# Fitting an antibody to a MarR regulator

An arginine stands on a strand with methionines for neighbours, setting positive charge beside greasy surface. It marks our site on a MarR family DNA-binding transcriptional regulator from Actinomycetota.

The target: MGTSEERELVGQWRELMTCYNKVACDLDRELQDQHGLGLSEFEALDRLIESGQEKLRMHELAEGMYLSQSAFSRTVARLERAGLVGRSMCMDDRRAMFVKPTDDGRARHAEARDTHRKVLGHHLG

The starting antibody Fv: VH: QVQLVQSGAEVKKPGASVKVSCKASGYNFLKLDINWVRQAPGQGLEWMGDIDPGDGNTQYDKKFQGRVTMTRDTSISTAYMELSRLRSDDTAVYYCAREGLDDLWPVGMDVWGQGTTVTVSS VL: DIQMTQSPSFLSASVGDRVTITCRASQGNEFDLAWYQQKPEKAPKRLIYAADILDSGVPSRFSGSGSGTEFTLTISSLQPEDFATYYCQQFDGLSWTFGQGTKLEIK

Folding the sequences together gives this model.
Amino acid sequence: MGTSEERELVGQWRELMTCYNKVACDLDRELQDQHGLGLSEFEALDRLIESGQEKLRMHELAEGMYLSQSAFSRTVARLERAGLVGRSMCMDDRRAMFVKPTDDGRARHAEARDTHRKVLGHHLG
Amino acid sequence: QVQLVQSGAEVKKPGASVKVSCKASGYNFLKLDINWVRQAPGQGLEWMGDIDPGDGNTQYDKKFQGRVTMTRDTSISTAYMELSRLRSDDTAVYYCAREGLDDLWPVGMDVWGQGTTVTVSS
Amino acid sequence: DIQMTQSPSFLSASVGDRVTITCRASQGNEFDLAWYQQKPEKAPKRLIYAADILDSGVPSRFSGSGSGTEFTLTISSLQPEDFATYYCQQFDGLSWTFGQGTKLEIK
Repeated sequence: MGTSEERELVGQWRELMTCYNKVACDLDRELQDQHGLGLSEFEALDRLIESGQEKLRMHELAEGMYLSQSAFSRTVARLERAGLVGRSMCMDDRRAMFVKPTDDGRARHAEARDTHRKVLGHHLG
Repeated sequence: QVQLVQSGAEVKKPGASVKVSCKASGYNFLKLDINWVRQAPGQGLEWMGDIDPGDGNTQYDKKFQGRVTMTRDTSISTAYMELSRLRSDDTAVYYCAREGLDDLWPVGMDVWGQGTTVTVSS
Repeated sequence: DIQMTQSPSFLSASVGDRVTITCRASQGNEFDLAWYQQKPEKAPKRLIYAADILDSGVPSRFSGSGSGTEFTLTISSLQPEDFATYYCQQFDGLSWTFGQGTKLEIK
């Protein structure tokens, strides 16, 4: 575990960060320009729709998005404000928040999905 | 015990700036937003904005856009609010407050600092 | 932006009375509505969130109800320590808005 090996690991890490940031920036720009969706908003909508379920618990949707709790909740809030998802609650002993796509959300996702996959293919393909 | 402890009272002249600190303890500072709310003497509560301590992202009320800056120092679990170009009607008590979540959704401000009195006078 | 209107602005009542404070929002839903109590020279304290859920340690004489655009805070049997100003608050997805407040005076 020499200093040279540590320098190589840090270099690899920084290359990954650079690649991620370039791809994420391009995705965010293209999705926003063409479909009016930020990257986080699209990712949430994509996960929700591609789950194959009618709706998801908030914590189920949050899994795998790698956002802070605040960033996640604001992503869902922006989608709801745009009319692309709806919220519902179970009023039992433990409050449970569910998120469901609207018809507009499904339509917007269908349009944006091709753009998202195209940009990913360009960078990672 | 969850706690927000604010910096002490300030007296400022018009045109100056003030920076109020809010030190958090008893929870993971990175997980919950810090909001800033002010109250002029004899008046109601006025939301100014918030900050996500995890990434530093902010939202400001339109009334304060261009004059307010909210920051944080994650190494000491402290949020800051700076208000510039002070006017006499900025005289108020300034509160920091932690945003509560229920099932990952914001549900108001569940913990408040003690308040910081800022007096702006010539 | 959400507009929040509380009524009444001032309320005078006796110990033991049932007190109701109303908050009307221009838009929103029950999940986004909270109630606060503020005593003179003190920070506000959240009493209720999501329109009807009491915070821990809040006496059961406090309750909230309502949906859509109209919400109420009820104190079922007023106590001397309930002298305070009460605020409703709503979230619009990006920002928070407080009502103008209701000052409750005890006769």

Every structure here, and every gain or loss in binding, is computed rather than measured. H: and L: mark the binder's heavy and light chains, target residues have no prefix, and numbering is sequential along each chain.

## The heavy-chain loops and their light-chain neighbours

H:Asp52 hydrogen-bonds to Ser68, H:Leu101 rests on Gln69, and H:Trp105 nestles among Met58, Val76, Ala77, Arg87 and Met97. Is binding lost with H:D52Q/H:L101R/H:W105D? Yes, predicted binding declines steeply, and no reliable pose emerges. Putting a small acid in the tryptophan's largely hydrophobic seat is a likely cause, though the other mutations may contribute.

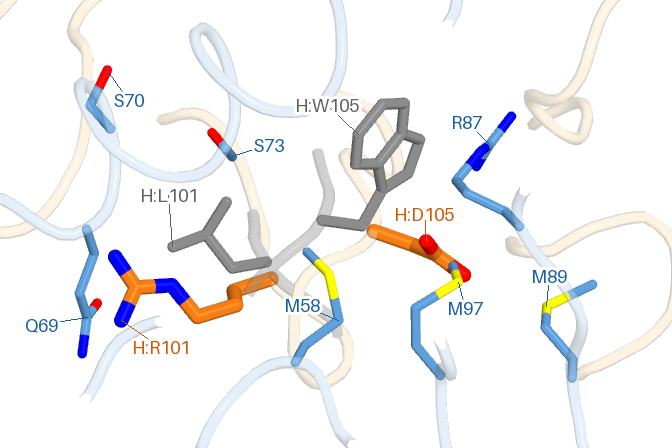
H:W105D/H:L101R laid onto the earlier pose near Met58, Gln69 and Met97, with old side chains gray, new ones orange and target residues blue. The close-ups each come from a single predicted structure, whose polar contacts are dashed; only those that persist from model to model count as bonds in the text.

Consider H:L101E/L:D32N, which replaces the leucine on Gln69 and the aspartate salt-bridged to Arg87. Does it raise, lower or preserve binding? It lowers predicted binding greatly. The new contacts are uncertain, but asparagine cannot balance the arginine's charge, and glutamate may be costly to tuck against Gln69.

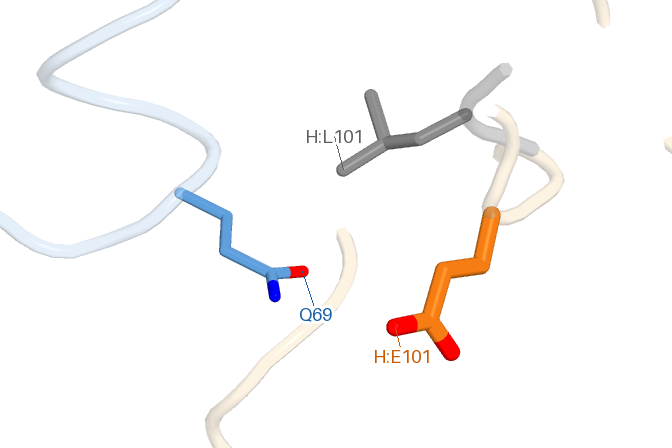
H:L101E beside Gln69, laid onto the earlier pose.

H:Gly54 has no steady partner, H:Glu99 pairs with Arg74, and H:Asp103 hydrogen-bonds to the Met97 backbone. Before H:G54H/H:E99M/H:D103G goes on an order sheet, does it hurt? Yes, modelled binding suffers. The mutant cannot be placed confidently, but removing acids from an arginine-rich interface is a plausible cost.

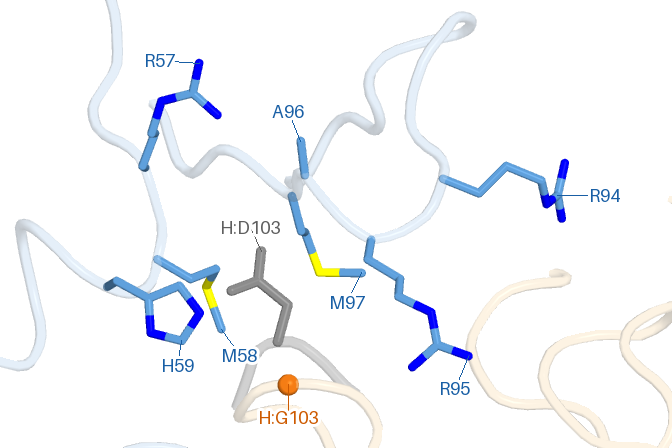
H:D103G near Arg57, His59 and Met97.

H:K31R/H:E99M/H:L101I changes a lysine grazing Gln69 and Ser70, the glutamate on Arg74, and the leucine on Gln69. Is this a worse binder than the working design? Yes, it is predicted to bind worse. With no trustworthy pose, we can only suspect the lost salt bridge, since the other swaps are chemically milder.

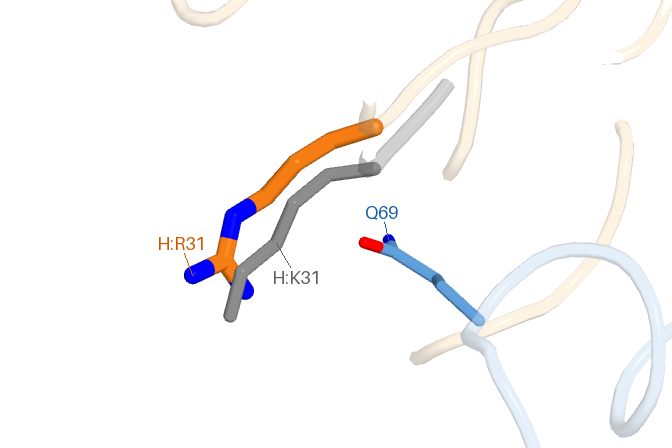
H:K31R beside Gln69.

Is binding lost with H:L101K/H:D103G/L:F31M, which alters the Gln69 contact, the bond to the Met97 backbone, and a ring lying on Met89 and Met97? Yes, computed binding falls sharply, leaving the pose unresolved. Glycine may loosen the loop, while flexible lysine and methionine may pack less snugly than their predecessors.

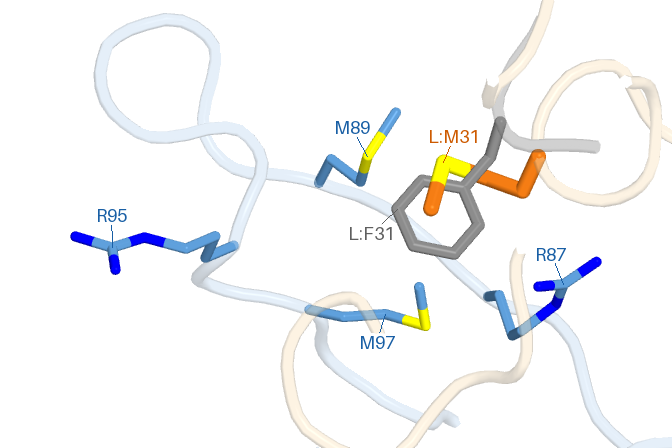
L:F31M near Arg87, Met89 and Met97.

H:Leu104 fits against Met58, His59, Gln69 and Phe72, L:Asn29 brushes Arg87, and L:Leu94 leans on Arg81. Does H:L104I/L:N29F/L:L94H raise, lower or preserve binding? It lowers it markedly in the prediction. No dependable structure shows why, although isoleucine's branching near the backbone or the new rings could disturb the fit.

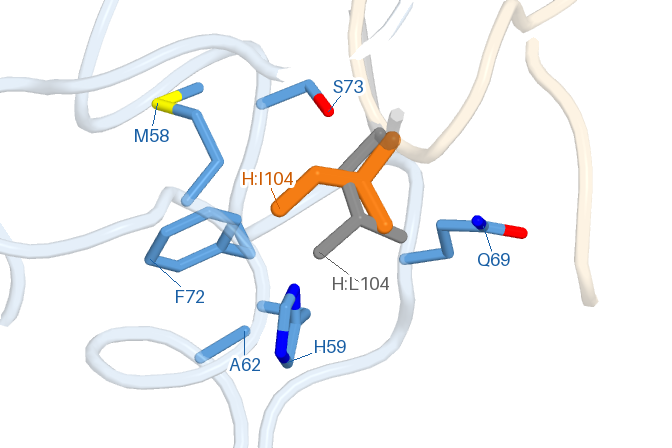
H:L104I among Met58, His59, Gln69 and Phe72.

## Around His59 and Gln69

H:D103E/H:L104S/L:D52S lengthens the acid at the Met97 backbone, shrinks that same well-packed leucine, and removes a salt bridge to Arg95. Before we order it, does it hurt? No, it is predicted to help, and this mutant becomes the working design.

H:Glu103 forms a salt bridge with Arg57 and a hydrogen bond with His59. H:Ser104 keeps only His59, and L:Ser52 skims Arg94. Glutamate's extra reach may outweigh the losses, which include the bridge from H:Asp50 to Arg74, but the mutations share the credit.

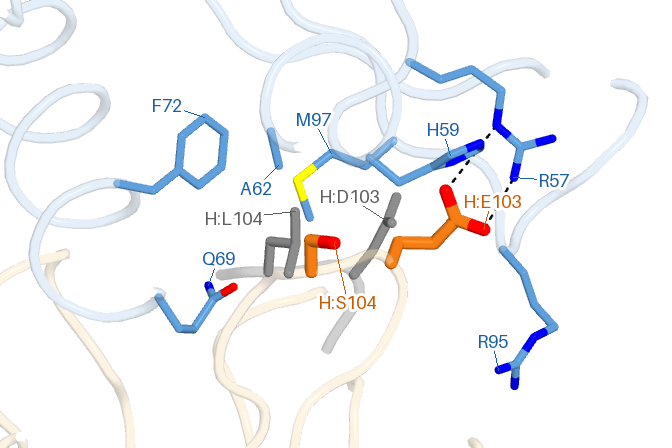
H:D103E/H:L104S near Arg57, His59 and Phe72.

Return to the leucine on Gln69 and the aspartate on Arg87. Is the binder worse after H:L101F/L:D32N? Yes, it is expected to bind worse. The phenylalanine covers Gln69 and Ser70, but L:Asn32 hardly reaches Arg87. Broader packing apparently fails to repay the missing charge pair.

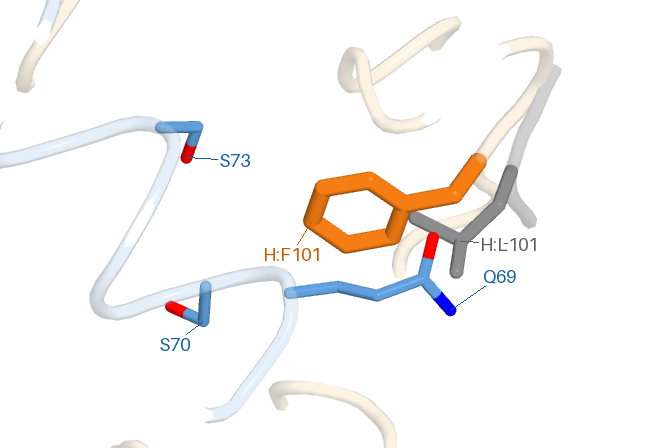
H:L101F beside Gln69, Ser70 and Ser73.

H:Glu103 now holds Arg57 and His59, with H:Ser104 also against His59. Is binding lost with H:E103G/H:S104L? Yes, predicted binding drops a long way, with no convincing pose. Restoring the original leucine does not cover for glycine, which suggests that the acid matters more than bulk next door.

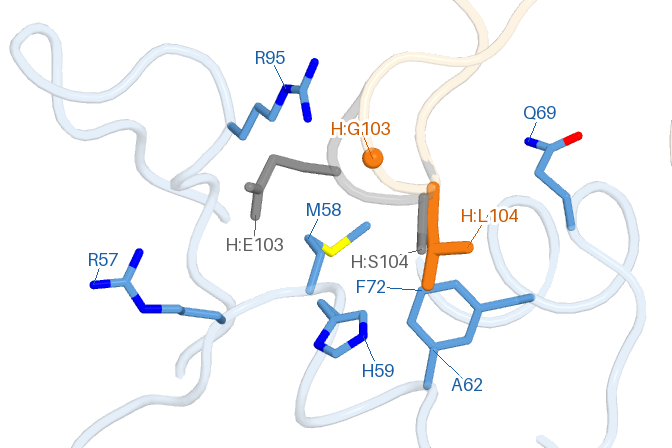
H:E103G/H:S104L near Arg57, Met58 and His59.

## The methionine strands and the helix opposite

Consider H:N57S/H:D102L/L:F31I. The asparagine grazes Arg74, the aspartate now pairs with Arg95, and the phenylalanine lies on Met89 and Met97. Does binding rise, fall or hold? It rises in the model, and these mutations are carried forward.

H:Leu102 settles against Met89, Arg95 and Met97, while L:Ile31 retains the methionines and adds Arg87 and Ser88. H:Ser57 only brushes Ser70, and L:Tyr49 gains a hydrogen bond to Arg95. Hydrophobic cover over these strands seems worth more than the surrendered salt bridge.

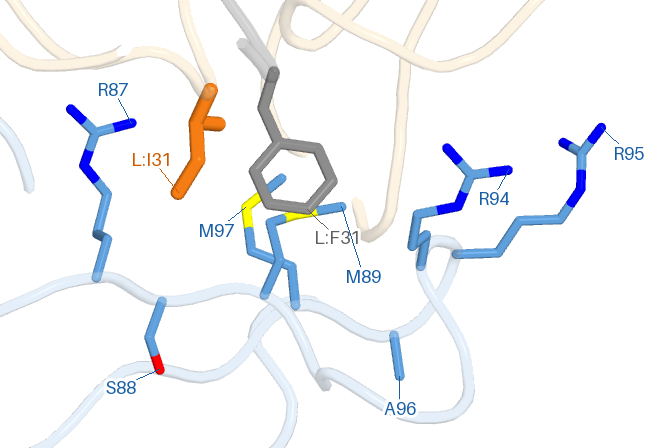
L:F31I against Arg87, Ser88, Met89 and Met97.

H:Asp33 hydrogen-bonds to Ser70, H:Asp52 bonds to Ser68 and Ser70, and L:Asp32 pairs with Arg87. Before ordering H:D33P/H:D52M/L:D32L, should we expect harm? Yes, predicted binding suffers badly. The geometry is uncertain, but these nonpolar side chains cannot reproduce those bonds, and proline may also distort its loop.

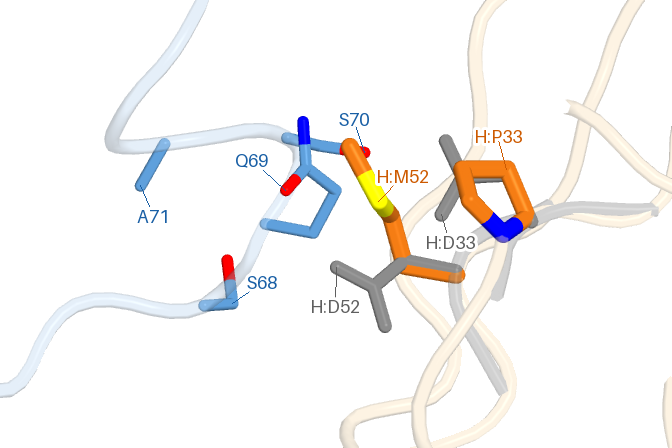
H:D33P/H:D52M laid onto the earlier pose near Ser68, Gln69 and Ser70.

H:D52H/H:E103L/L:I53N replaces the acid at Ser68 and Ser70, the glutamate gripping Arg57 and His59, and an isoleucine against Arg94. Is this binder worse than the working design? Yes, far worse by computation, and its placement is unclear. Leucine offers bulk without charge, so the lost Arg57 pairing is one reasonable suspect.

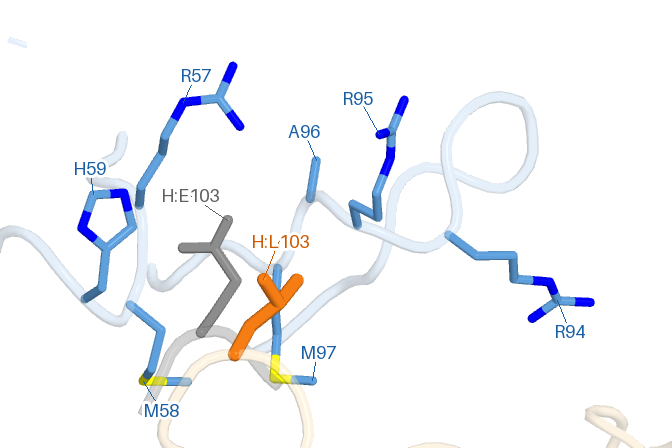
H:E103L near Arg57, His59 and Met97.

## Along the helix from Gln69 to Arg81

L:Asn29 lightly touches Glu80 and Arg87, beside the bridge from L:Asp32 to Arg87. Is binding lost with L:N29D/L:D32K? Yes, modelled binding declines severely. No firm pose is available, but like charges may repel: the new lysine with Arg87, and the new aspartate with Glu80.

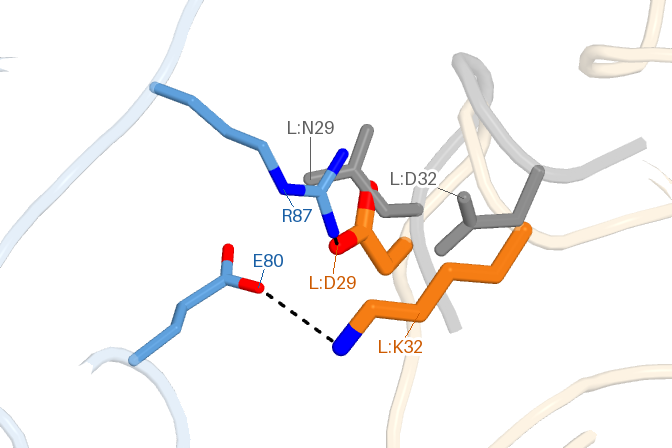
L:N29D/L:D32K beside Glu80 and Arg87.

Consider H:D33H/L:Q27W, replacing an aspartate bonded to Ser70 and a glutamine with no lasting contact. Does it raise, lower or preserve binding? It raises predicted binding, and both mutations join the working design.

H:His33 lies against Gln69 and hydrogen-bonds to it, L:Trp27 rests on Arg81, and L:Asn29 gains a bond to Glu80. Holding both ends of this stretch may offset H:Asp52 losing Ser68 and L:Asp32 sitting near the like-charged Glu80.

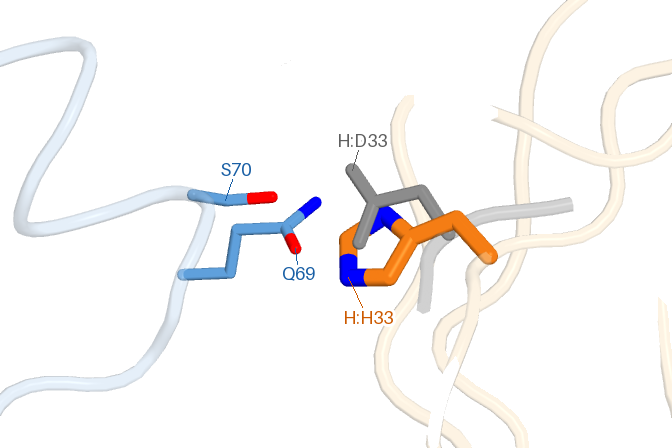
H:D33H beside Gln69 and Ser70.

H:Pro106 only skims Gln69 and Ser73, as L:Ile53 does Met89 and Arg95. Before H:P106N/L:I53W goes on the order sheet, does it hurt? Yes, computed binding suffers greatly. The asparagine bonds to Ser70 and Ser73, and the tryptophan covers Met89, Met91 and Arg95. However, the pose shifts, parting H:Glu103 from Arg57 and H:Leu102 from Met89. A looser loop or a bulkier ring may be buying new contacts at the expense of better ones.

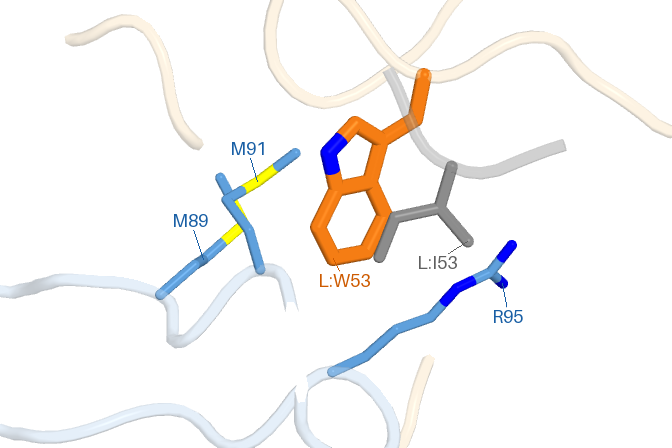
L:I53W near Met89, Met91 and Arg95.

H:L101Y/L:D32N/L:F91W changes the leucine on Gln69, the acid between Glu80 and Arg87, and a phenylalanine on Ser73. Is the binder worse for it? Yes, it is predicted to bind much worse. The tyrosine hydrogen-bonds to Arg74 and the tryptophan meets Arg74 and Ala77, but the Arg87 salt bridge disappears, as does a backbone bond between H:Glu103 and His59. Larger rings probably unsettle the surrounding fit, compounding the lost charge.

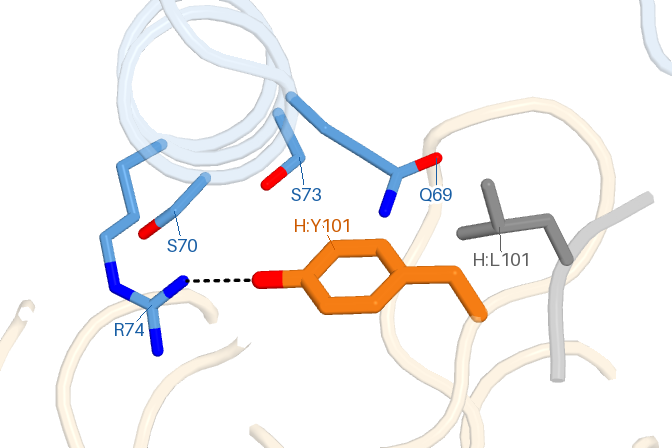
H:L101Y near Gln69, Ser70 and Arg74.

## The whole interface

The best design carries H:D33H/H:N57S/H:D102L/H:D103E/H:L104S and L:Q27W/L:F31I/L:D52S, and is predicted to bind far better than the start.

Its sequence: VH: QVQLVQSGAEVKKPGASVKVSCKASGYNFLKLHINWVRQAPGQGLEWMGDIDPGDGSTQYDKKFQGRVTMTRDTSISTAYMELSRLRSDDTAVYYCAREGLLESWPVGMDVWGQGTTVTVSS VL: DIQMTQSPSFLSASVGDRVTITCRASWGNEIDLAWYQQKPEKAPKRLIYAASILDSGVPSRFSGSGSGTEFTLTISSLQPEDFATYYCQQFDGLSWTFGQGTKLEIK

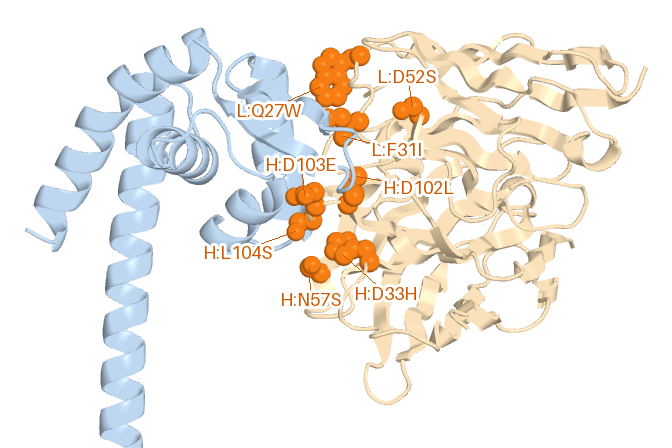
The final complex, with the target pale blue, the binder pale orange and side chains that differ from the start as orange spheres.

What does this target want? Because mutations always come in groups, each preference is an inference. The predictions favor well-placed acids: H:Glu103 reaching Arg57 and His59, and L:Asp32 facing Arg87. They favor hydrophobic cover, with H:Trp105 against Met58, Phe72 and Val76, and H:Leu102 and L:Ile31 over Met89 and Met97. Along the helix, they favor H:His33 and H:Leu101 at Gln69 and an aromatic L:Trp27 at Arg81. A small residue suffices at H:104 when glutamate precedes it.

The predictions discourage removing the acids at H:99, H:103 or L:32, putting charge at H:105, and replacing H:Leu101 or H:Pro106. The salt bridges to Arg95 appear expendable, and extra bulk looks like a poor trade wherever it displaces established contacts.